# Swapping antibody residues against an Hpt domain-containing protein

The target is an Hpt domain-containing protein from Lachnospiraceae.

Target sequence: MDFLEAMQKIVPDVNRTLCRFSGNQKLWERFVKKFGDDPSYSDLGKAVEENDEEGIERMAHTLKGVAANMGFDPLSEACAKLVSAVRSKKTEEYAEDWTVIQEQHGKIMDVIKDL

Starting antibody Fv, numbered sequentially along each chain: VH: QVQLPESGPRLVKPSETLSLTCSVSGESISKGLKWWTWIRQHPGKGLEWIGNIFLKTTTNYSPSLKTRLTISIDTSKNQFYLRLNSATAADTAVYYCARIGYGRDRETGRTILEAVWGQGTTVTVSS VL: DIVMTQSPLSLPVTPGEPASISCRSSQSLLYGDVVNLLDWYLQKPGQSPQLLIYLASKRASGVPDRFSGSGSGTYFTLKISRVEAEDVGVYYCMQRRSSSHTFGQGTKVEIK

This is the structural model for those sequences.
Amino acid sequence: MDFLEAMQKIVPDVNRTLCRFSGNQKLWERFVKKFGDDPSYSDLGKAVEENDEEGIERMAHTLKGVAANMGFDPLSEACAKLVSAVRSKKTEEYAEDWTVIQEQHGKIMDVIKDL
Amino acid sequence: QVQLPESGPRLVKPSETLSLTCSVSGESISKGLKWWTWIRQHPGKGLEWIGNIFLKTTTNYSPSLKTRLTISIDTSKNQFYLRLNSATAADTAVYYCARIGYGRDRETGRTILEAVWGQGTTVTVSS
Amino acid sequence: DIVMTQSPLSLPVTPGEPASISCRSSQSLLYGDVVNLLDWYLQKPGQSPQLLIYLASKRASGVPDRFSGSGSGTYFTLKISRVEAEDVGVYYCMQRRSSSHTFGQGTKVEIK
């Protein structure tokens, strides 16, 4: 599958994201592949397992930024939702916000594993 | 490997409090984003969600039982509890405890929902 | 409170044939525009319920691929592509969209 075809599946605005990389598709592709090794998602999962609220907020905020830089806006927005829930102590939202993050991350990983 | 045996009196007199214990083994009740849940099933009927406790302190109750219902947790004993005040014959049922929560499949690494149920305990409310 | 309505309530089946159970919710179960907070359970005779399908379409660990779930919003379907004798029991949908989780009435599947 062509890299840009793959990004169309998981990046809502491919042109804006490519402009962020100065039109350099190979540079963008390199960072997308490194995203697959990014520890923010697994670290967030650890914080969730430990009920570490400070860790949940911190790691969700980190993953939000990393996802946004790659153009993965749905994942970035899902992370922002969890950050907001923790800051406002809406504990009833934590599990399902984490569920949305897991779904969005999984979609991305399913696409990029074939690159 | 996680087990959730229910225990408590099998016979409860009308107007008394129905009290049950769910003992959790194989994992810590204080970890993860998990709903520690009570469900009951009246003779010949379907499943009725009673309520749960989440993150040690957040309780959610069935509206029809809310005024009589308390669900609590003791993390030092790795147990959670059901108290249903002012019992009537209509509370006769099999009572289950359950843990519902997200985890990772150890073999594939994918996110999964896990639901573990106790074996159920029959409580009869009768004079 | 979200009301869950199953159809049919009784489903006699012939082994080897497909079966289908529907579940309708009084409110949308969609969360975050991404996930439907709807699970399916099977209670076999004399047993505690067991999870079959979660998030409308995902099979729980160890569940055969003859079981599948679909649907979104307020209407969901559980399908068994080829019914086996061990599939008898009562099937329940359950929503987790609200803090008050609720079950459907159950669908009794039995060999005719």

Nothing here is measured: every structure and outcome is a computational prediction.

## Design 1: light G32R

Problem: Light Gly32, in CDR-L1, only grazes target Val100. What does arginine do here?

Solution: Predicted affinity increases sharply, making this the running best. Arg32 forms salt bridges with target Glu93 and Asp97 and rests against Lys81 and Val100. Pairing with the acids probably outweighs repulsion from the positively charged lysine.

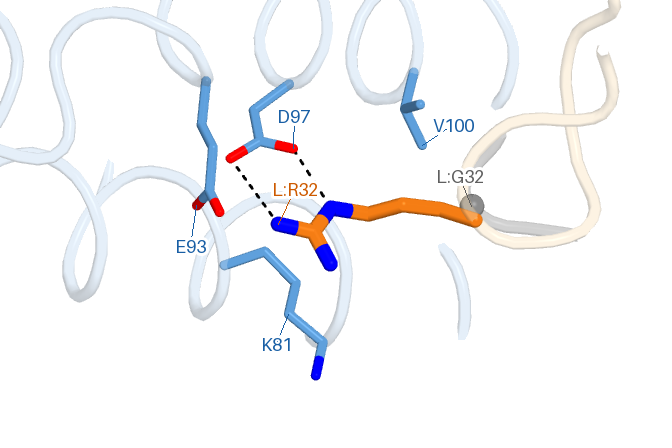
Light G32R, with the old residue gray, the new orange, and target Lys81, Glu93, Asp97 and Val100 blue. Throughout, dashed lines are the polar contacts of just the one model drawn; the text goes by what most predictions agree on, which may be fewer bonds.

## Design 2: heavy F54L/R104H

Problem: Heavy Phe54, in CDR-H2, lies against target Thr91 and Ala95. Heavy Arg104, in CDR-H3, pairs with target Glu49. How do leucine and histidine compare?

Solution: Predicted affinity increases, and both swaps carry forward. Leu54 keeps only the Thr91 contact, and His104 has no stable partner. These contacts do not explain the gain, and neither swap can be credited alone.

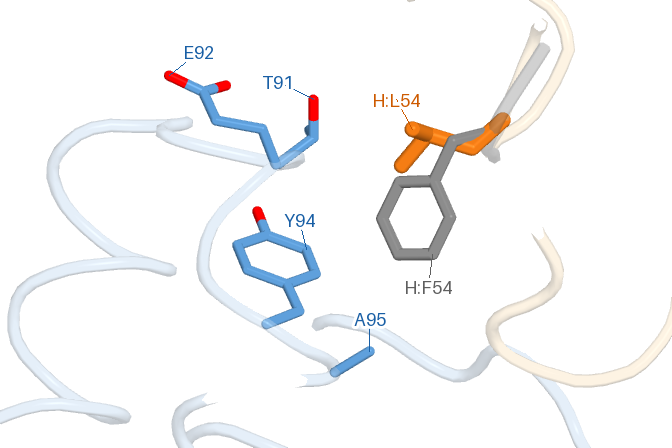
Heavy F54L beside target Thr91 and Ala95.

## Design 3: heavy W35Y

Problem: Heavy Trp35, in CDR-H1, leans on target Ala95 and Glu96. What happens with tyrosine?

Solution: Predicted affinity holds about steady, so tryptophan stays. Tyr35 still touches Ala95 and hydrogen-bonds to Glu96, perhaps compensating for its smaller ring.

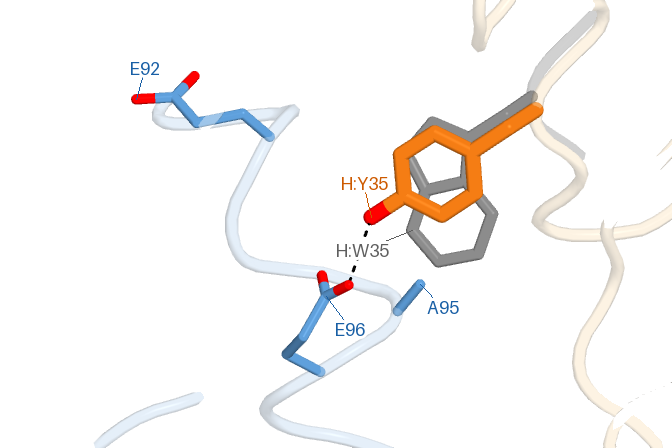
Heavy W35Y near target Glu92, Ala95 and Glu96.

## Design 4: heavy S30T/light Y31R

Problem: Heavy Ser30 brushes target Asn51. Light Tyr31 covers target Glu96, Asp97 and Val100, hydrogen-bonding to Asp97. What if they become threonine and arginine?

Solution: Predicted affinity decreases sharply, and both swaps are dropped. Thr30's backbone bonds to Asn51, while Arg31 forms salt bridges with target Glu93 and Asp97 but loses Val100. Light Arg32 already serves those acids, so more charge may be poor compensation for a ring, though neither swap is isolated.

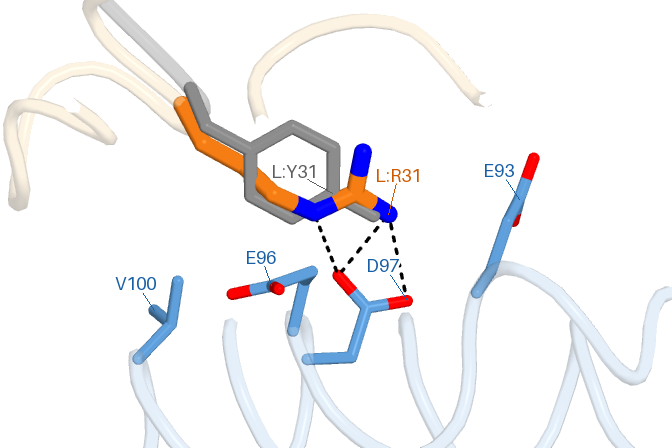
Light Y31R among target Glu93, Glu96, Asp97 and Val100.

## Design 5: heavy L33I/light V34S

Problem: Heavy Leu33 nestles against target Val48, Tyr94 and Ala95, and light Val34 against target Val100 and Gln104. How do isoleucine and serine fare?

Solution: The pair decreases predicted affinity and is discarded. Both positions keep their neighbors, with Ser34 now hydrogen-bonding to Gln104, but heavy Lys31 loses its salt bridge to target Glu50. Either altered shape or reduced hydrophobic surface could be responsible.

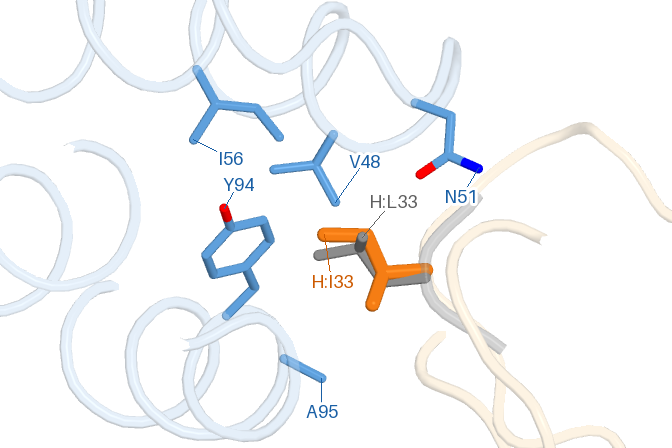
Heavy L33I beside target Val48, Tyr94 and Ala95.

## Design 6: heavy T111P

Problem: Heavy Thr111, in CDR-H3, touches and hydrogen-bonds to target Gln102. What does proline change?

Solution: Predicted affinity increases, and the swap joins the running best. Pro111 lies across target Thr99, Gln102 and Glu103. The backbones of heavy Gly103 and Gly109 gain hydrogen bonds to target Gln102 and Tyr41, respectively, and heavy Arg110 pairs with target Glu103. Proline's ring restricts the backbone, plausibly favoring a loop shape that fits these helices.

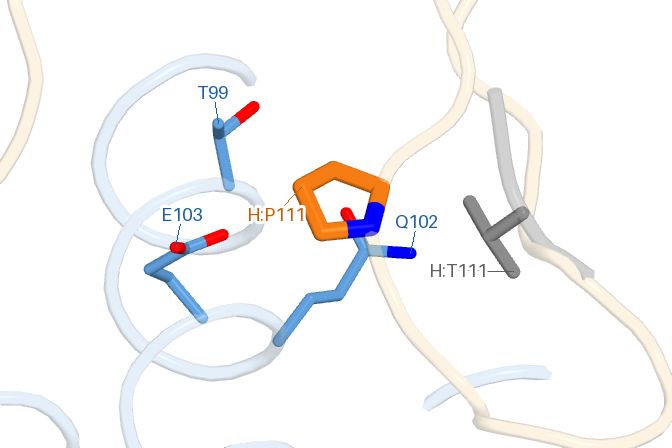
Heavy T111P near target Thr99, Gln102 and Glu103, with the old binder overlaid on the new pose.

## Design 7: heavy Y102N

Problem: Heavy Tyr102, in CDR-H3, contacts target Ala95 and Glu96, hydrogen-bonding to the latter. How does asparagine compare?

Solution: Predicted affinity barely moves, and tyrosine remains. Asn102 hydrogen-bonds to target Thr99 and the Ala95 backbone, so the ring seems dispensable.

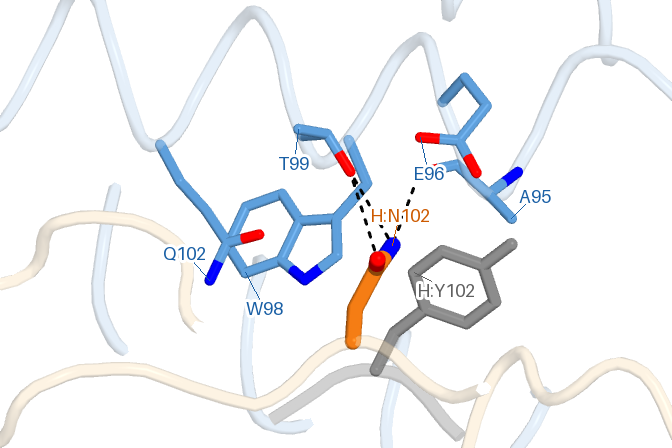
Heavy Y102N beside target Ala95, Glu96 and Thr99.

## Design 8: heavy W35Y

Problem: In the current running best, heavy Trp35 rests on target Glu92. What does tyrosine do in this setting?

Solution: Predicted affinity is again about level, so the swap is left out. Tyr35 bonds to the Glu92 backbone and touches target Ala95. Either aromatic appears adequate.

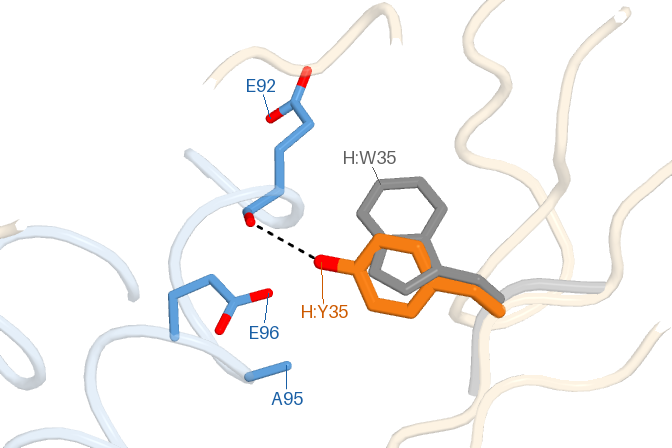
Heavy W35Y with target Glu92, Ala95 and Glu96.

## Design 9: light L37I

Problem: Light Leu37, in CDR-L1, sits against target Glu96. What about its isomer, isoleucine?

Solution: Predicted affinity decreases, so leucine stays. Ile37 still meets Glu96, but light Val34 and Val35 lose their respective contacts with target Gln104 and Glu103. Branching nearer the backbone may nudge the loop aside.

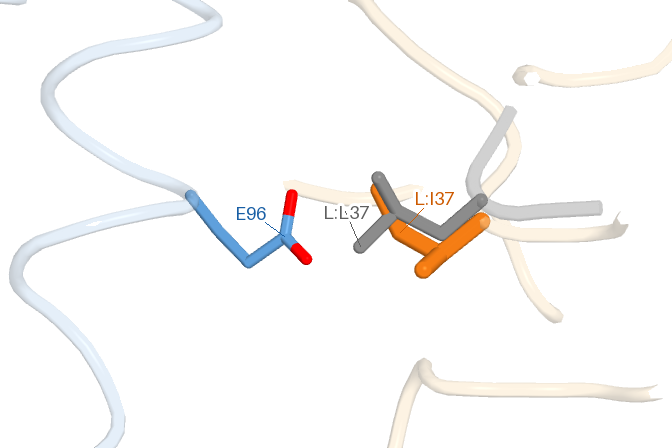
Light L37I next to target Glu96.

## Design 10: heavy P111V

Problem: Heavy Pro111 spans target Thr99, Gln102 and Glu103. How does similarly sized valine perform?

Solution: With valine, predicted affinity decreases, and proline is retained. Val111 touches only Gln102, and the neighboring hydrogen bonds and salt bridge that arrived with proline vanish. This suggests that backbone shape matters more here than simply being nonpolar.

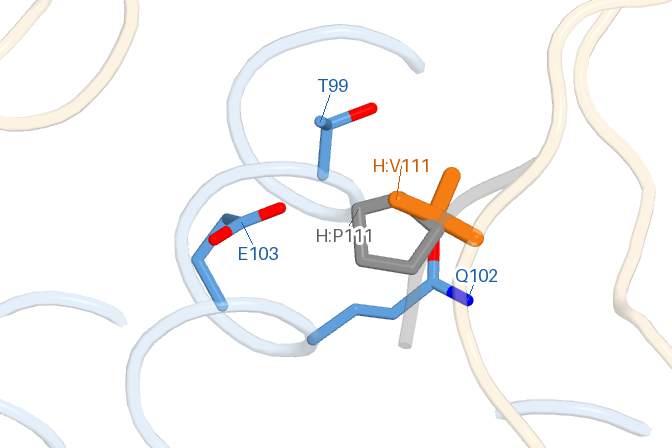
Heavy P111V beside target Thr99, Gln102 and Glu103.

## Design 11: light R32I

Problem: Light Arg32 pairs with target Glu93 and Asp97 while touching Val100 and the like-charged Lys81. What happens with uncharged isoleucine?

Solution: Predicted affinity decreases, leaving arginine in place. Ile32 contacts only Lys81. Relieving the repulsion apparently cannot repay the lost salt bridges and packing.

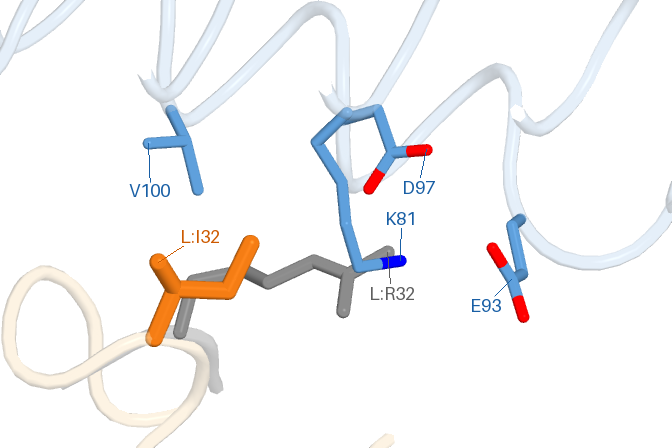
Light R32I among target Lys81, Glu93, Asp97 and Val100.

## Design 12: heavy E107S/light R96L

Problem: Heavy Glu107, in CDR-H3, has no lasting target contact. Light Arg96, in CDR-L3, forms a salt bridge with target Glu96. What do serine and leucine bring?

Solution: Together they decrease predicted affinity, and neither is kept. Ser107 remains unengaged, Leu96 hardly reaches the glutamate, and heavy Tyr102 lets go of it too, although heavy His104 gains a bond to target Tyr41. The missing salt bridge is a likely cause, but the swaps are not separated.

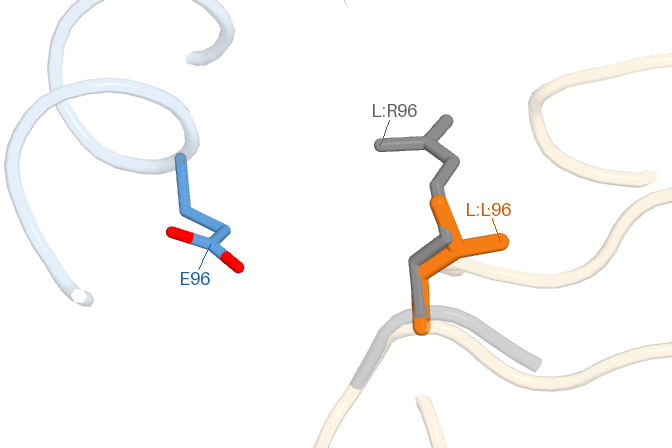
Light R96L next to target Glu96.

## Design 13: heavy K31T/T58I

Problem: Heavy Lys31, in CDR-H1, pairs with target Glu50, and heavy Thr58, in CDR-H2, hydrogen-bonds to target Thr91. What if they become threonine and isoleucine?

Solution: A large decrease in predicted affinity rules out the pair. Thr31 only skims target Glu49 and Asn51, and Ile58, lacking a hydroxyl, scarcely meets Thr91. Either lost polar interaction, or both, may account for the drop.

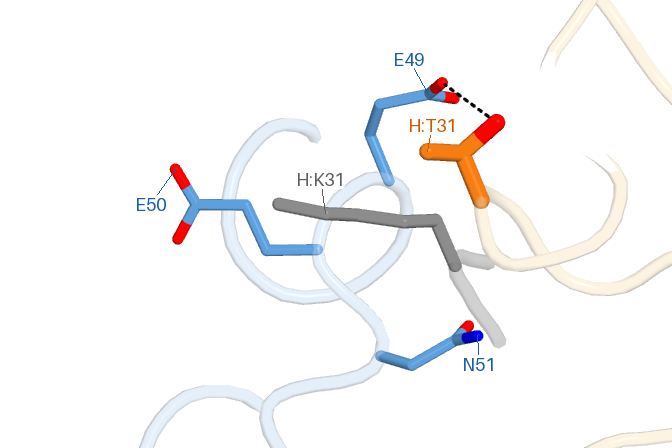
Heavy K31T near target Glu49, Glu50 and Asn51.

## Design 14: heavy G32L

Problem: Heavy Gly32, in CDR-H1, shares a backbone-to-backbone hydrogen bond with target Glu49. What does leucine do?

Solution: Predicted affinity is essentially unchanged, and glycine stays. Leu32 instead contacts target Asn51 through packing and a backbone bond. Heavy Lys31 trades its salt bridge for a bond to the Glu49 backbone, while heavy Leu55 leaves target Thr91 and Tyr94. Gains and losses seem to cancel.

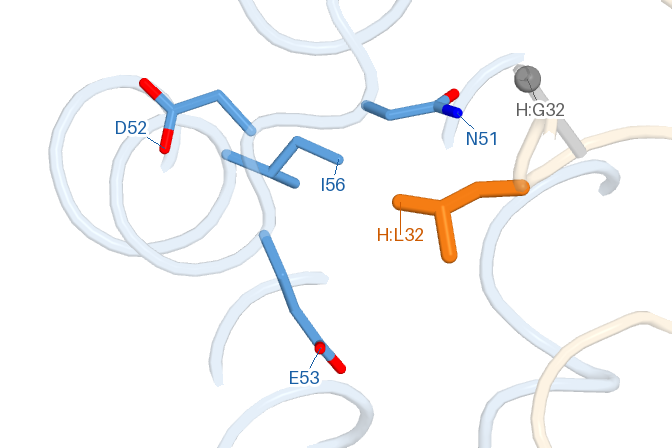
Heavy G32L near target Asn51 and Asp52, with the old binder overlaid on the new pose.

## Design 15: heavy Y102A

Problem: Heavy Tyr102 rests on target Ala95 and bonds to Glu96. What follows from trimming it to alanine?

Solution: Little changes in predicted affinity, and the running best stands. Ala102 merely brushes target Ala95, Trp98 and Thr99. As with asparagine, tyrosine's contacts appear to offer little net advantage.

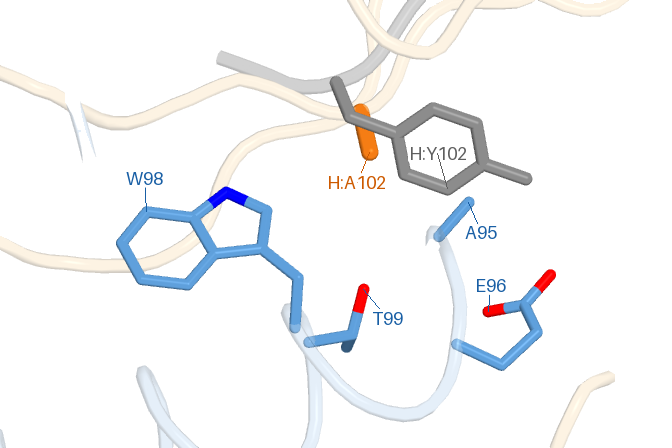
Heavy Y102A beside target Ala95, Glu96, Trp98 and Thr99.

## Design 16: heavy G32T/light L37V

Problem: Heavy Gly32 bonds to the backbone of target Glu49, and light Leu37 touches target Glu96. How do threonine and valine fare?

Solution: Predicted affinity decreases steeply, so both are set aside. Val37 keeps its contact, but Thr32 loses the backbone bond, heavy Lys31 its salt bridge, and heavy Leu33 its hold on target Val48. Both newcomers branch near the backbone and may distort their loops, though their shares are unknown.

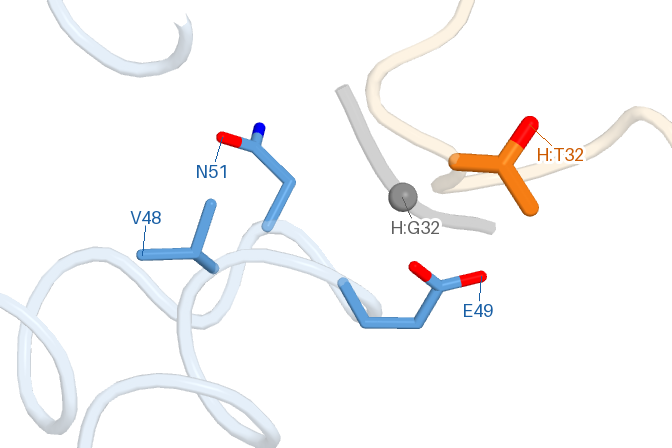
Heavy G32T near target Val48, Glu49 and Asn51.

## Design 17: heavy L54Q/H104N

Problem: Heavy Leu54 now lightly touches target Thr91 and Glu92, and heavy His104 grazes target Gln102. What do glutamine and asparagine change?

Solution: Predicted affinity stays about the same, and neither is adopted. Gln54 remains peripheral, while Asn104 hydrogen-bonds to target Tyr41 and Gln102. Those bonds may simply replace bonds to water.

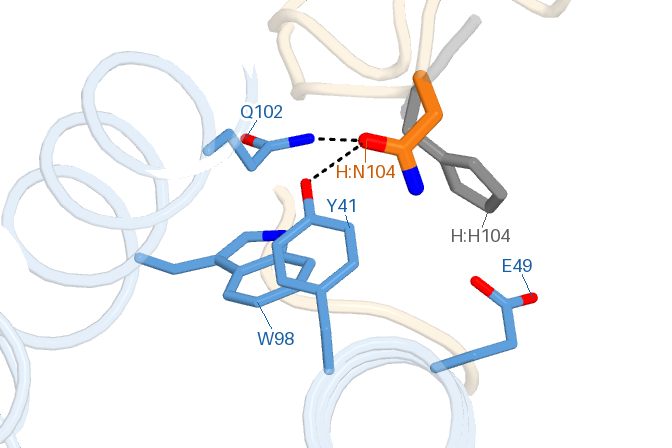
Heavy H104N beside target Tyr41 and Gln102.

## The design carried forward

The overall best combines light G32R with heavy F54L/R104H/T111P. Its interface is modelled with confidence, and predicted affinity increases greatly over the start.

Final sequence: VH: QVQLPESGPRLVKPSETLSLTCSVSGESISKGLKWWTWIRQHPGKGLEWIGNILLKTTTNYSPSLKTRLTISIDTSKNQFYLRLNSATAADTAVYYCARIGYGHDRETGRPILEAVWGQGTTVTVSS VL: DIVMTQSPLSLPVTPGEPASISCRSSQSLLYRDVVNLLDWYLQKPGQSPQLLIYLASKRASGVPDRFSGSGSGTYFTLKISRVEAEDVGVYYCMQRRSSSHTFGQGTKVEIK

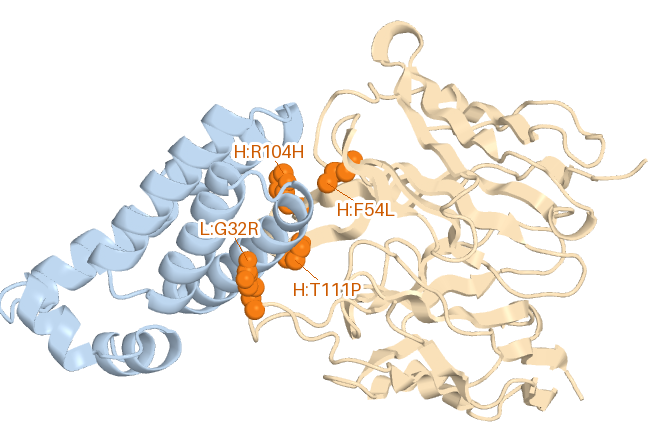
The final complex, with the target pale blue, the binder pale orange and changed side chains as orange spheres.

## What this target wants

The predictions favor positive side chains facing the target's acids, most clearly light Arg32 at target Glu93 and Asp97. They also favor proline at heavy 111, which appears to shape CDR-H3 against target Tyr41, Gln102 and Glu103, and leucine at light 37 against target Glu96.

Paired swaps give less certain support to the charges of light Arg96 and heavy Lys31, the ring of light Tyr31, the hydroxyl of heavy Thr58, and nonpolar heavy Leu33 and light Val34. Heavy 35 accepts either aromatic tried, and heavy 102 tolerates much smaller residues.

The models argue against removing light Arg32's salt bridges, replacing heavy Pro111 with valine, or branching near the backbone at light 37 and possibly heavy 32 and 33. An added hydrogen bond alone is no reason to expect tighter binding.